Side-chain requirements of a minibinder against a Capnocytophaga LytTR family regulator

Target sequence: MGACKEQWAAFVWAYAQNYHAQQQGFERLSIRTAEGIELIPLASILYLQSDKGYTTFCLESRETILISKVLKVYEALLPASQFIRCHQSYLVNARYVRKYYKEGILELTTGEHIPVAERRRELVQQWLMKSE

Starting minibinder sequence: SPDEPLSEKEIEDLGLALVILLAQQMSPKDIERNIERIISELQEKISQMPDPITGRDILPAATEVARGFLSPERLRAFVARARELVAD

A model of the two together, with the target as the first chain:
Amino acid sequence: MGACKEQWAAFVWAYAQNYHAQQQGFERLSIRTAEGIELIPLASILYLQSDKGYTTFCLESRETILISKVLKVYEALLPASQFIRCHQSYLVNARYVRKYYKEGILELTTGEHIPVAERRRELVQQWLMKSE
Amino acid sequence: SPDEPLSEKEIEDLGLALVILLAQQMSPKDIERNIERIISELQEKISQMPDPITGRDILPAATEVARGFLSPERLRAFVARARELVAD
């Protein structure tokens, strides 16, 4: 275990503040980066993409932010009511989903095509339809 | 996959993600009061695991730590989310 207890506590404490703020309408995520602290509105996040040990936040502005944490950290941190893990490499903000193609592709309002893993297609369809 | 050997970095990140899921089941006051102990207990359990370490190894350890801090109802909610997280 390479990270010390204090580093984990700082991350979880930041989550507690975000969780509390979300219950009261908080709309931003604080992320420590190499340049400092990024305050990222949840609404500006288009999707997150993983490649090995890194996660890229892809914003609607086309700006990207690269973080050295696996996607699972942000899957846990971000509200499951707004972000859907459609693929092992993608966590998508559902507000930007325009279309789902039955071939397993999400088309975003900004034009991106995001793959949906085969084993997740039924779950994603149900999530998008919001029906039983 | 929950059976694939994890790198040291992946173990750290998965542990952090599981602590975050656990904290979702707690009030902010309970988090403040207990988070350092939760982290210490999970890190200690992981440190005792022989290589190679997988998600299948870590999930029961995280569940055992969570049992010490959550009601049975909240523990079930944690486990459901944690299983999904580890499966990928």
């Amino acid at each position: 275990m390479g990270a010390c207890k204090e580093q984990w506590a700082a991350f979880v404490w930041a989550y507690a503040q975000n969780y509390h703020a979300q219950q009261q309408g908080f709309e931003r995520l604080s992320i420590r980066t190499a340049e400092g602290i990024e305050l990222i509105p949840l609404a500006s996040i288009l999707y997150l993409q993983s490649d090995k040990g890194y996660t890229t936040f892809c914003l609607e502005s086309r700006e990207t932010i690269l973080i050295s944490k696996v996607l699972k950290v942000y899957e846990a941190l971000l509200p499951a009511s707004q972000f859907i893990r459609c693929h092992q490499s993608y966590l998508v903000n559902a507000r930007y989903v325009r279309k789902y193609y039955k071939e397993g592709i999400l088309e975003l309002t900004t034009g991106e095509h995001i793959p949906v893993a085969e084993r997740r297609r039924e779950l994603v369809q149900q999530w998008l339809m919001k029906s039983e | 996959s929950p059976d694939e050997p994890l790198s040291e970095k992946e173990i750290e990140d998965l542990g952090l993600a599981l602590v975050i899921l656990l904290a979702q089941q707690m009030s902010p006051k309970d988090i403040e009061r207990n988070i350092e102990r939760i982290i210490s207990e999970l890190q200690e359990k992981i440190s005792q695991m022989p290589d190679p370490i997988t998600g299948r190894d870590i999930l029961p350890a995280a569940t055992e730590v969570a049992r010490g801090f959550l009601s049975p109802e909240r523990l079930r909610a944690f486990v459901a989310r944690a299983r999904e997280l580890v499966a990928d």

The target is a LytTR family transcriptional regulator from Capnocytophaga, possibly a single domain of it. The site is mainly helical, with a nonpolar surface formed by target W8, F11, V12, W13, Y15, V73 and A76, bordered by loops and basic side chains. Helix 1 of the 88-residue binder lies across this surface, helix 2 follows the target's N-terminal helix, and helix 4 and the C-terminus reach target K72, E75, R85, R119 and R120. All structures and binding effects described here are computed, and none has been tested by experiment.

Each step applies binder mutations to the working design, the best found so far, and is judged against it.

1. I39M, L85A and V86E are made together. Binder I39 rests on target K5, W8 and A9, L85 on target K72 and E75, and V86 only grazes that lysine. Predicted affinity decreases sharply. M39 shifts to target W8 and V12, while A85 hardly reaches target K72 and loses a backbone hydrogen bond to it. Lost packing at position 85 is a plausible cause, although the mutations are not separated.

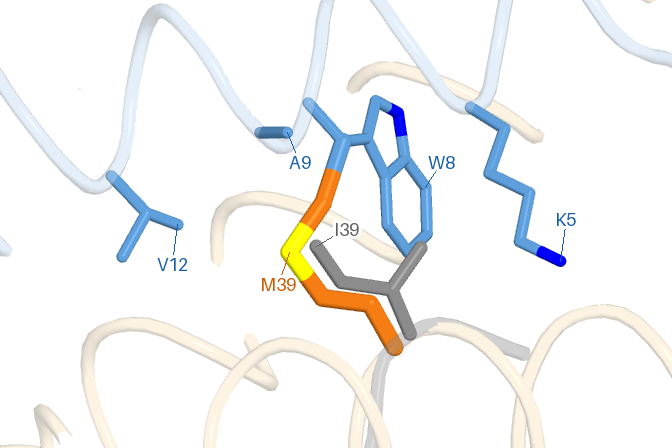
I39M beside target K5, W8, A9 and V12, with the old side chain in gray, the new in orange and target residues in blue. Dashes in these pictures mark polar contacts in a single prediction; the text goes by what most predictions agree on, which may be fewer bonds.

2. R81H replaces a helix 4 arginine that lightly touches target E75 and A76. The variant is inferior by the score. H81 makes no lasting contact with the target. The shorter, mostly neutral histidine may forfeit an electrostatic attraction to target E75.

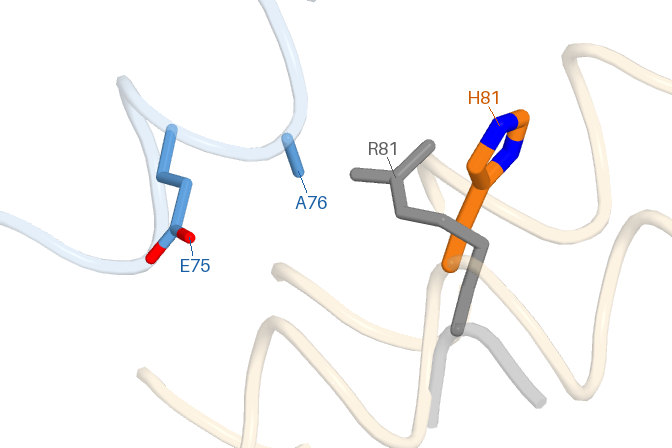
R81H with target E75 and A76.

3. D13P, A17R and Q24N all fall in helix 1. Binder D13 hydrogen-bonds to the backbone of target V70, A17 lies against target K72 and V73, and Q24 bonds to target Y15 and the A76 backbone. The result is far inferior by the score. No reliable bound arrangement emerges, so new contacts cannot be assigned. Proline may distort the helix, arginine may crowd the interface, and asparagine may fall short of its partners.

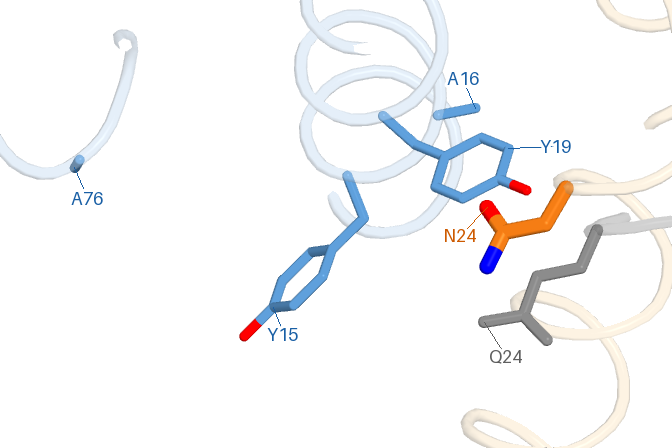
Q24N with target Y15, A16, Y19 and A76.

4. A23V enlarges a helix 1 alanine that just reaches target V12. Predicted affinity increases, and the mutation enters the working design. V23 now sits against target V12, suggesting that its added methyl groups fill a small nonpolar gap.

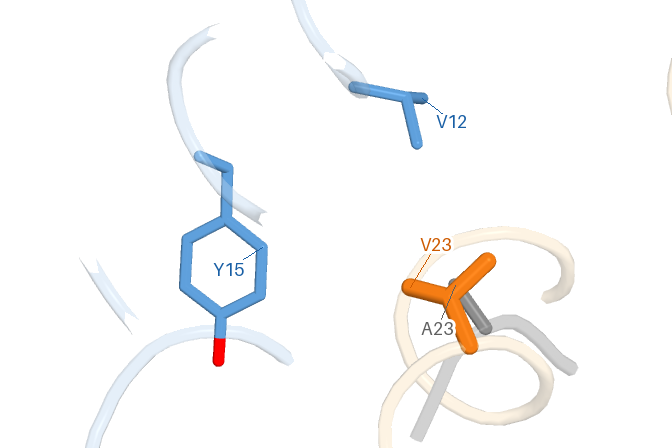
A23V beside target V12 and Y15.

5. This step combines E12R, L16H and D88E. Binder E12 bonds to the backbone of target A3, L16 contacts target F11 and K69, and D88 forms salt bridges with target R85, R119 and R120. By the score, the combination is inferior. R12 has no steady partner, H16 moves to target W8, and E88 loses the bridge to target R85 while keeping the others. Any of these changes could contribute.

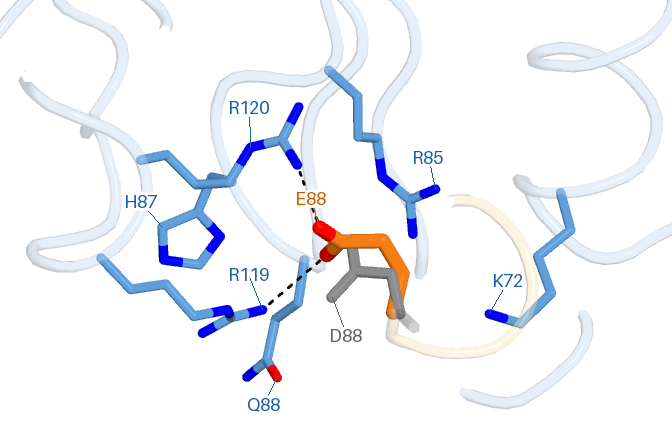
D88E with target R85, Q88, R119 and R120.

6. E32R reverses the charge of a helix 2 residue lying against target W13. Predicted affinity is essentially unchanged, and the working design keeps glutamate. R32 contacts the same tryptophan, so the aliphatic stem common to both side chains probably matters more than the charge.

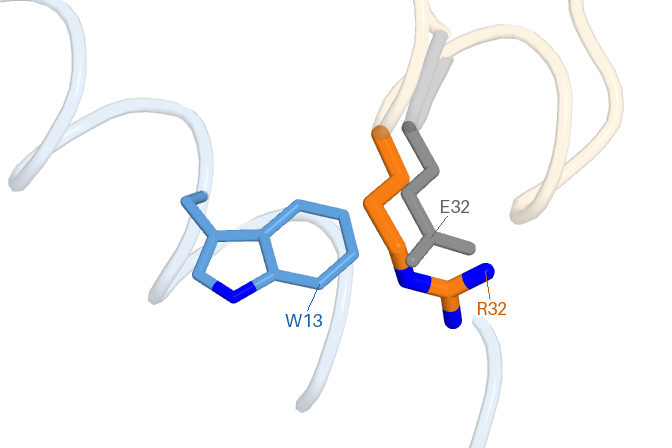
E32R next to target W13.

7. L85E puts a carboxylate in place of the helix 4 leucine that contacts target K72 and E75. A large decrease in predicted affinity follows. The binder can no longer be placed with confidence. Although glutamate could pair with the lysine, lost nonpolar packing and repulsion from target E75 may outweigh that benefit.

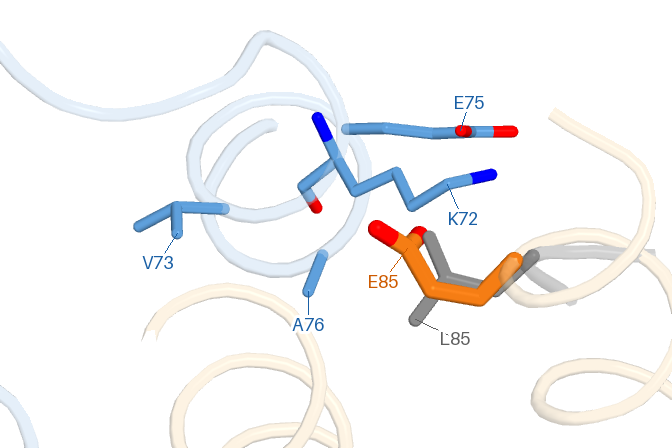
L85E laid onto the earlier design's pose, with target K72, V73, E75 and A76.

8. L21Y introduces an aromatic ring in helix 1, where leucine touches target A76. This variant is far inferior by the score. Its bound position is uncertain, so the idea that tyrosine is too bulky for the space remains conjecture.

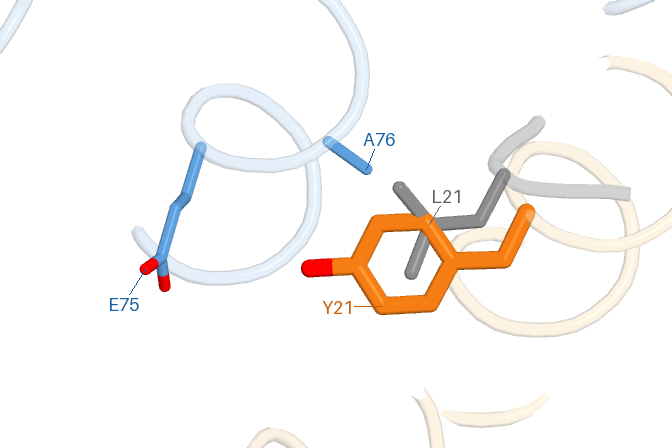
L21Y near target E75 and A76.

9. D13H is accompanied by E84R and A87L. Binder D13 lies against target K69, V70 and V73, whereas E84 only brushes target R120 and L123, and A87 target R119. Predicted affinity decreases greatly. H13 retains the aspartate's contacts, R84 and L87 offer little or none, and binder D88 loses its salt bridge to target R85. The contacts explain this only partly; removing negative charges near basic target residues may matter.

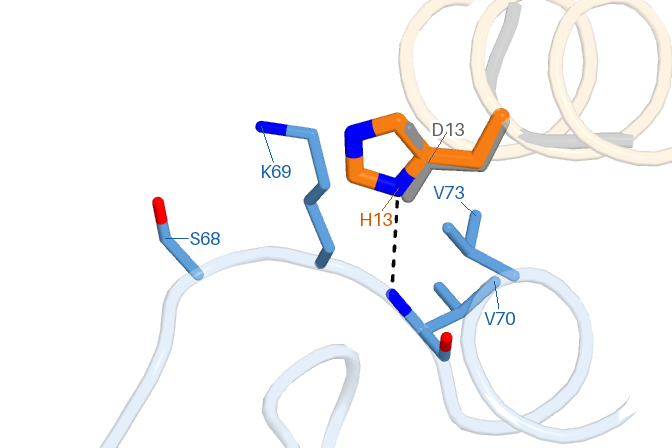
D13H with target S68, K69, V70 and V73.

10. E8N neutralizes a helix 1 glutamate in marginal contact with target G2. The two designs are about equal by the score, and the mutation is not kept. N8 has no persistent contact, consistent with a peripheral position that contributes little.

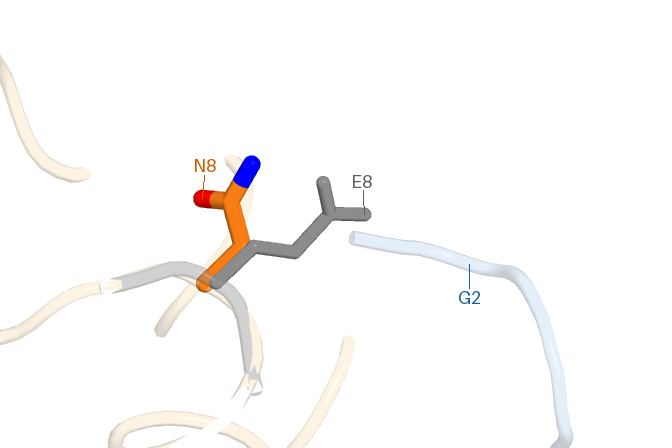
E8N near target G2.

11. D13S alone shortens and neutralizes the aspartate that meets target K69, V70 and V73. There is a steep decrease in predicted affinity. S13 touches only target V70, without the backbone hydrogen bond, and binder K9 loses its bond to target S68. Since histidine preserves the contacts in an unfavorable variant, aspartate may contribute through its charge near target K69 as well as its fit.

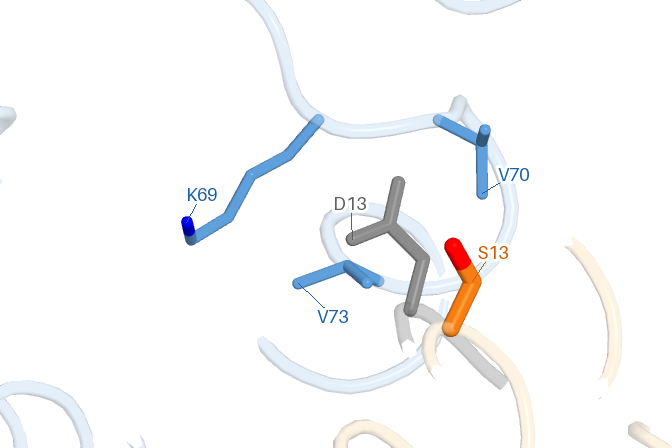
D13S with target K69, V70 and V73.

12. L85M substitutes an unbranched nonpolar chain for the leucine on target K72 and E75. The score places it far below the working design. M85 keeps the backbone bond to target K72 but exchanges target E75 for A76, while binder K9 loses its bond to target S68 and binder D88 its packing against target R85. Hydrophobicity alone appears insufficient, and shape probably matters.

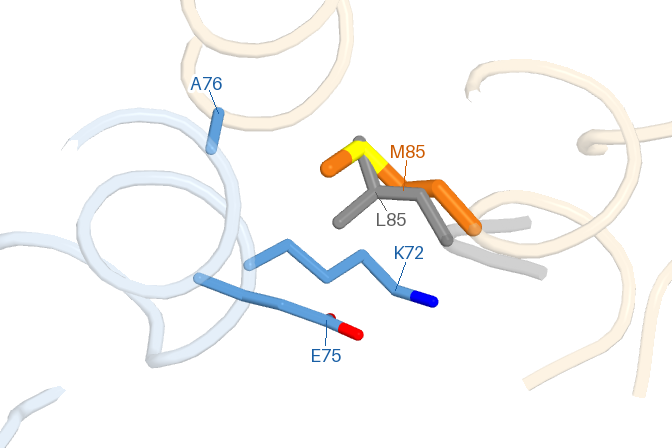
L85M beside target K72, E75 and A76.

13. I35L and E36L in helix 2 are joined by L85I. Binder I35 touches target V12, E36 has no stable contact, and L85 meets target K72 and E75. The variant is superior by the score, and all three mutations are carried forward. L35 spans target A9, V12 and W13, L36 reaches target K5 and A9, and I85 adds target A76 to the leucine's contacts. Broader nonpolar packing probably outweighs a lost salt bridge between binder D88 and target R119, but no single mutation can be credited.

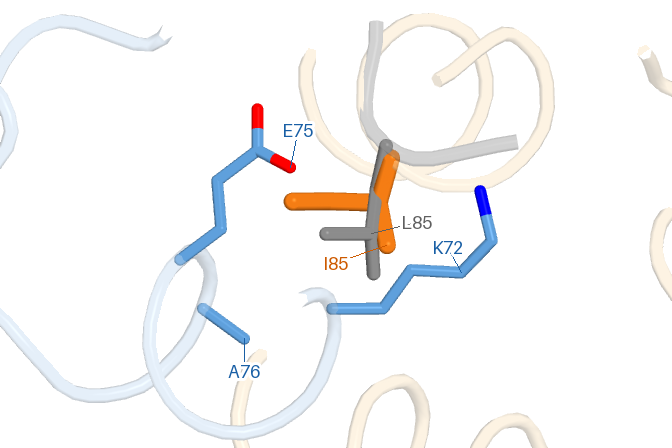
L85I beside target K72, E75 and A76.

14. E8S, E12F and L35Y are introduced together. In the working design, E8 and E12 hydrogen-bond to the backbone of target G2 and A3, respectively, and L35 covers target A9, V12 and W13. Predicted affinity decreases. S8 disengages, F12 turns to target C4, Q7 and W8, and Y35 keeps the leucine's partners. The new aromatic contacts may not repay the bonds lost at the target's N-terminus.

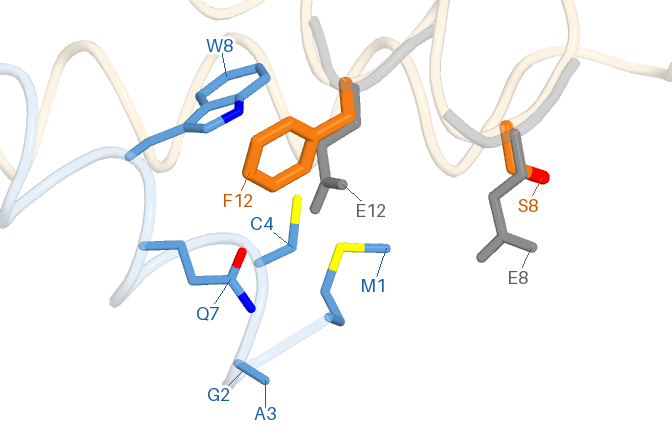
E12F and E8S with target G2, A3, C4, Q7 and W8.

15. I20F enlarges a helix 1 residue nestled among target F11, Y15, A76 and L77. It proves markedly inferior by the score. F20 gains target V12 and V73 but leaves target A76. The wider contact does not explain the loss; the rigid ring may fit poorly in a space suited to isoleucine.

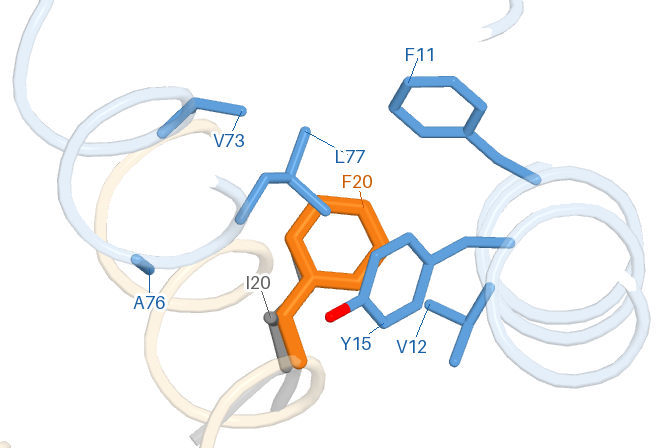
I20F among target F11, V12, Y15, V73, A76 and L77.

16. Q24M removes the amide that bonds to target Y15 and the A76 backbone. The mutation decreases predicted affinity. M24 still leans on target Y15 but forms neither hydrogen bond, and binder I20 and V23 lose contact with target Y15 and V12, respectively. The amide probably helps to seat this end of helix 1.

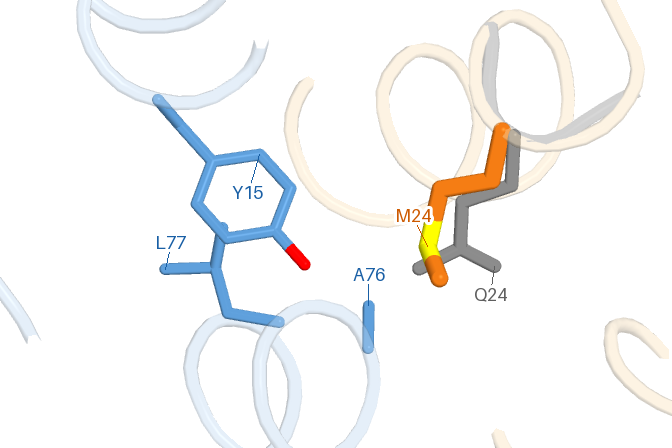
Q24M with target Y15, A76 and L77.

17. I31V trims a helix 2 isoleucine that contacts target W13 and A16. Predicted affinity increases, making this the working design. V31 retains only target W13, and binder A17 and L36 lose contact with target V73 and K5, respectively. These contacts do not account for the gain, though a smaller residue may let the helix settle more easily.

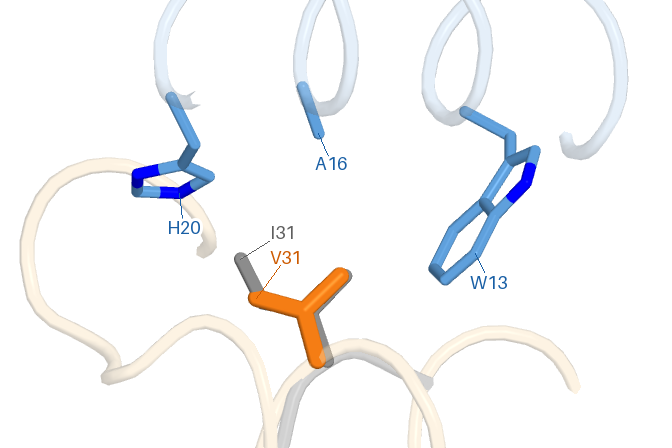
I31V with target W13, A16 and H20.

18. E12D shortens the glutamate that bonds to the backbone of target G2 and A3 and touches target W8. Predicted affinity stays about level, so glutamate remains. D12 keeps the packing and the bond to target A3, which suggests that a carboxylate of either length serves here.

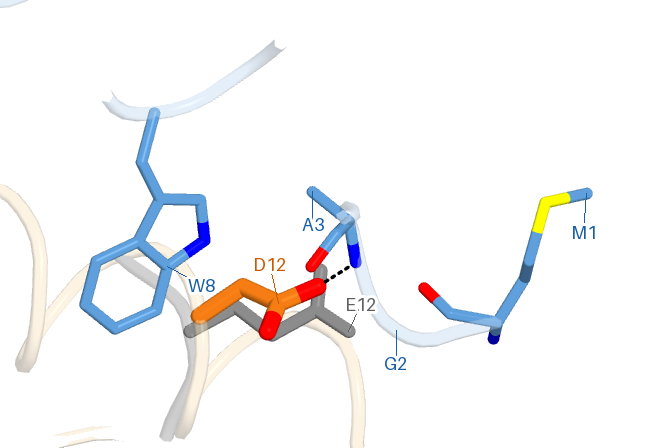
E12D with target M1, G2, A3 and W8.

19. L16Q places a polar amide where leucine meets target W8, F11 and K69. By the score, it is far inferior. Q16 keeps the aromatic neighbors and hydrogen-bonds to target K69, but binder K9 loses its packing against target G53 and its bond to target S68. The cost of burying a polar group probably exceeds the value of the new bond, in keeping with the earlier variant containing L16H.

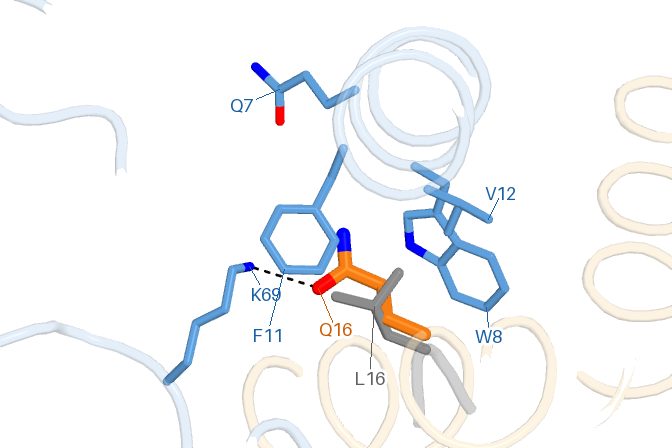
L16Q among target W8, F11, V12 and K69.

The best design overall is that of step 17, carrying A23V, I31V, I35L, E36L and L85I. It is far superior to the starting design by the score, and its interface is predicted with confidence.

Final sequence: SPDEPLSEKEIEDLGLALVILLVQQMSPKDVERNLLRIISELQEKISQMPDPITGRDILPAATEVARGFLSPERLRAFVARAREIVAD

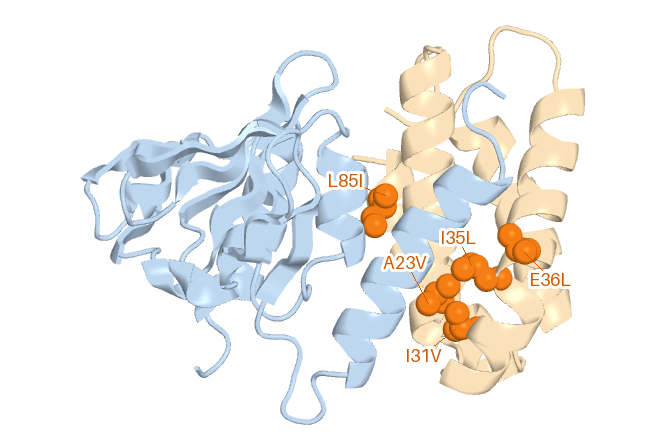
The final complex, with the target in pale blue, the binder in pale orange and side chains that differ from the start as orange spheres.

Against this target, the predictions favor a closely fitted aliphatic surface with polar anchors at its edges. On binder helix 1, L16, I20, L21 and V23 cover the nonpolar patch around target W8, F11, V12 and A76. On helix 2, valine is preferred to isoleucine at position 31, and leucines at 35 and 36 are favored as a group with I85. Binder position 85 appears to need a branched nonpolar side chain, leucine or isoleucine, against target K72 and E75.

The favored polar anchors on the binder are aspartate at 13 for the target V70 backbone, glutamine at 24 for target Y15 and A76, and arginine at 81 near target E75. Either acidic residue suits position 12, and binder D88 pairs with target arginines, though its contribution is never isolated. Binder positions 8 and 32 tolerate the single mutations tried. The predictions argue against aromatic rings at 20 and 21, polar residues at 16, glutamate or methionine at 85, and replacement of the anchors at 13 and 24.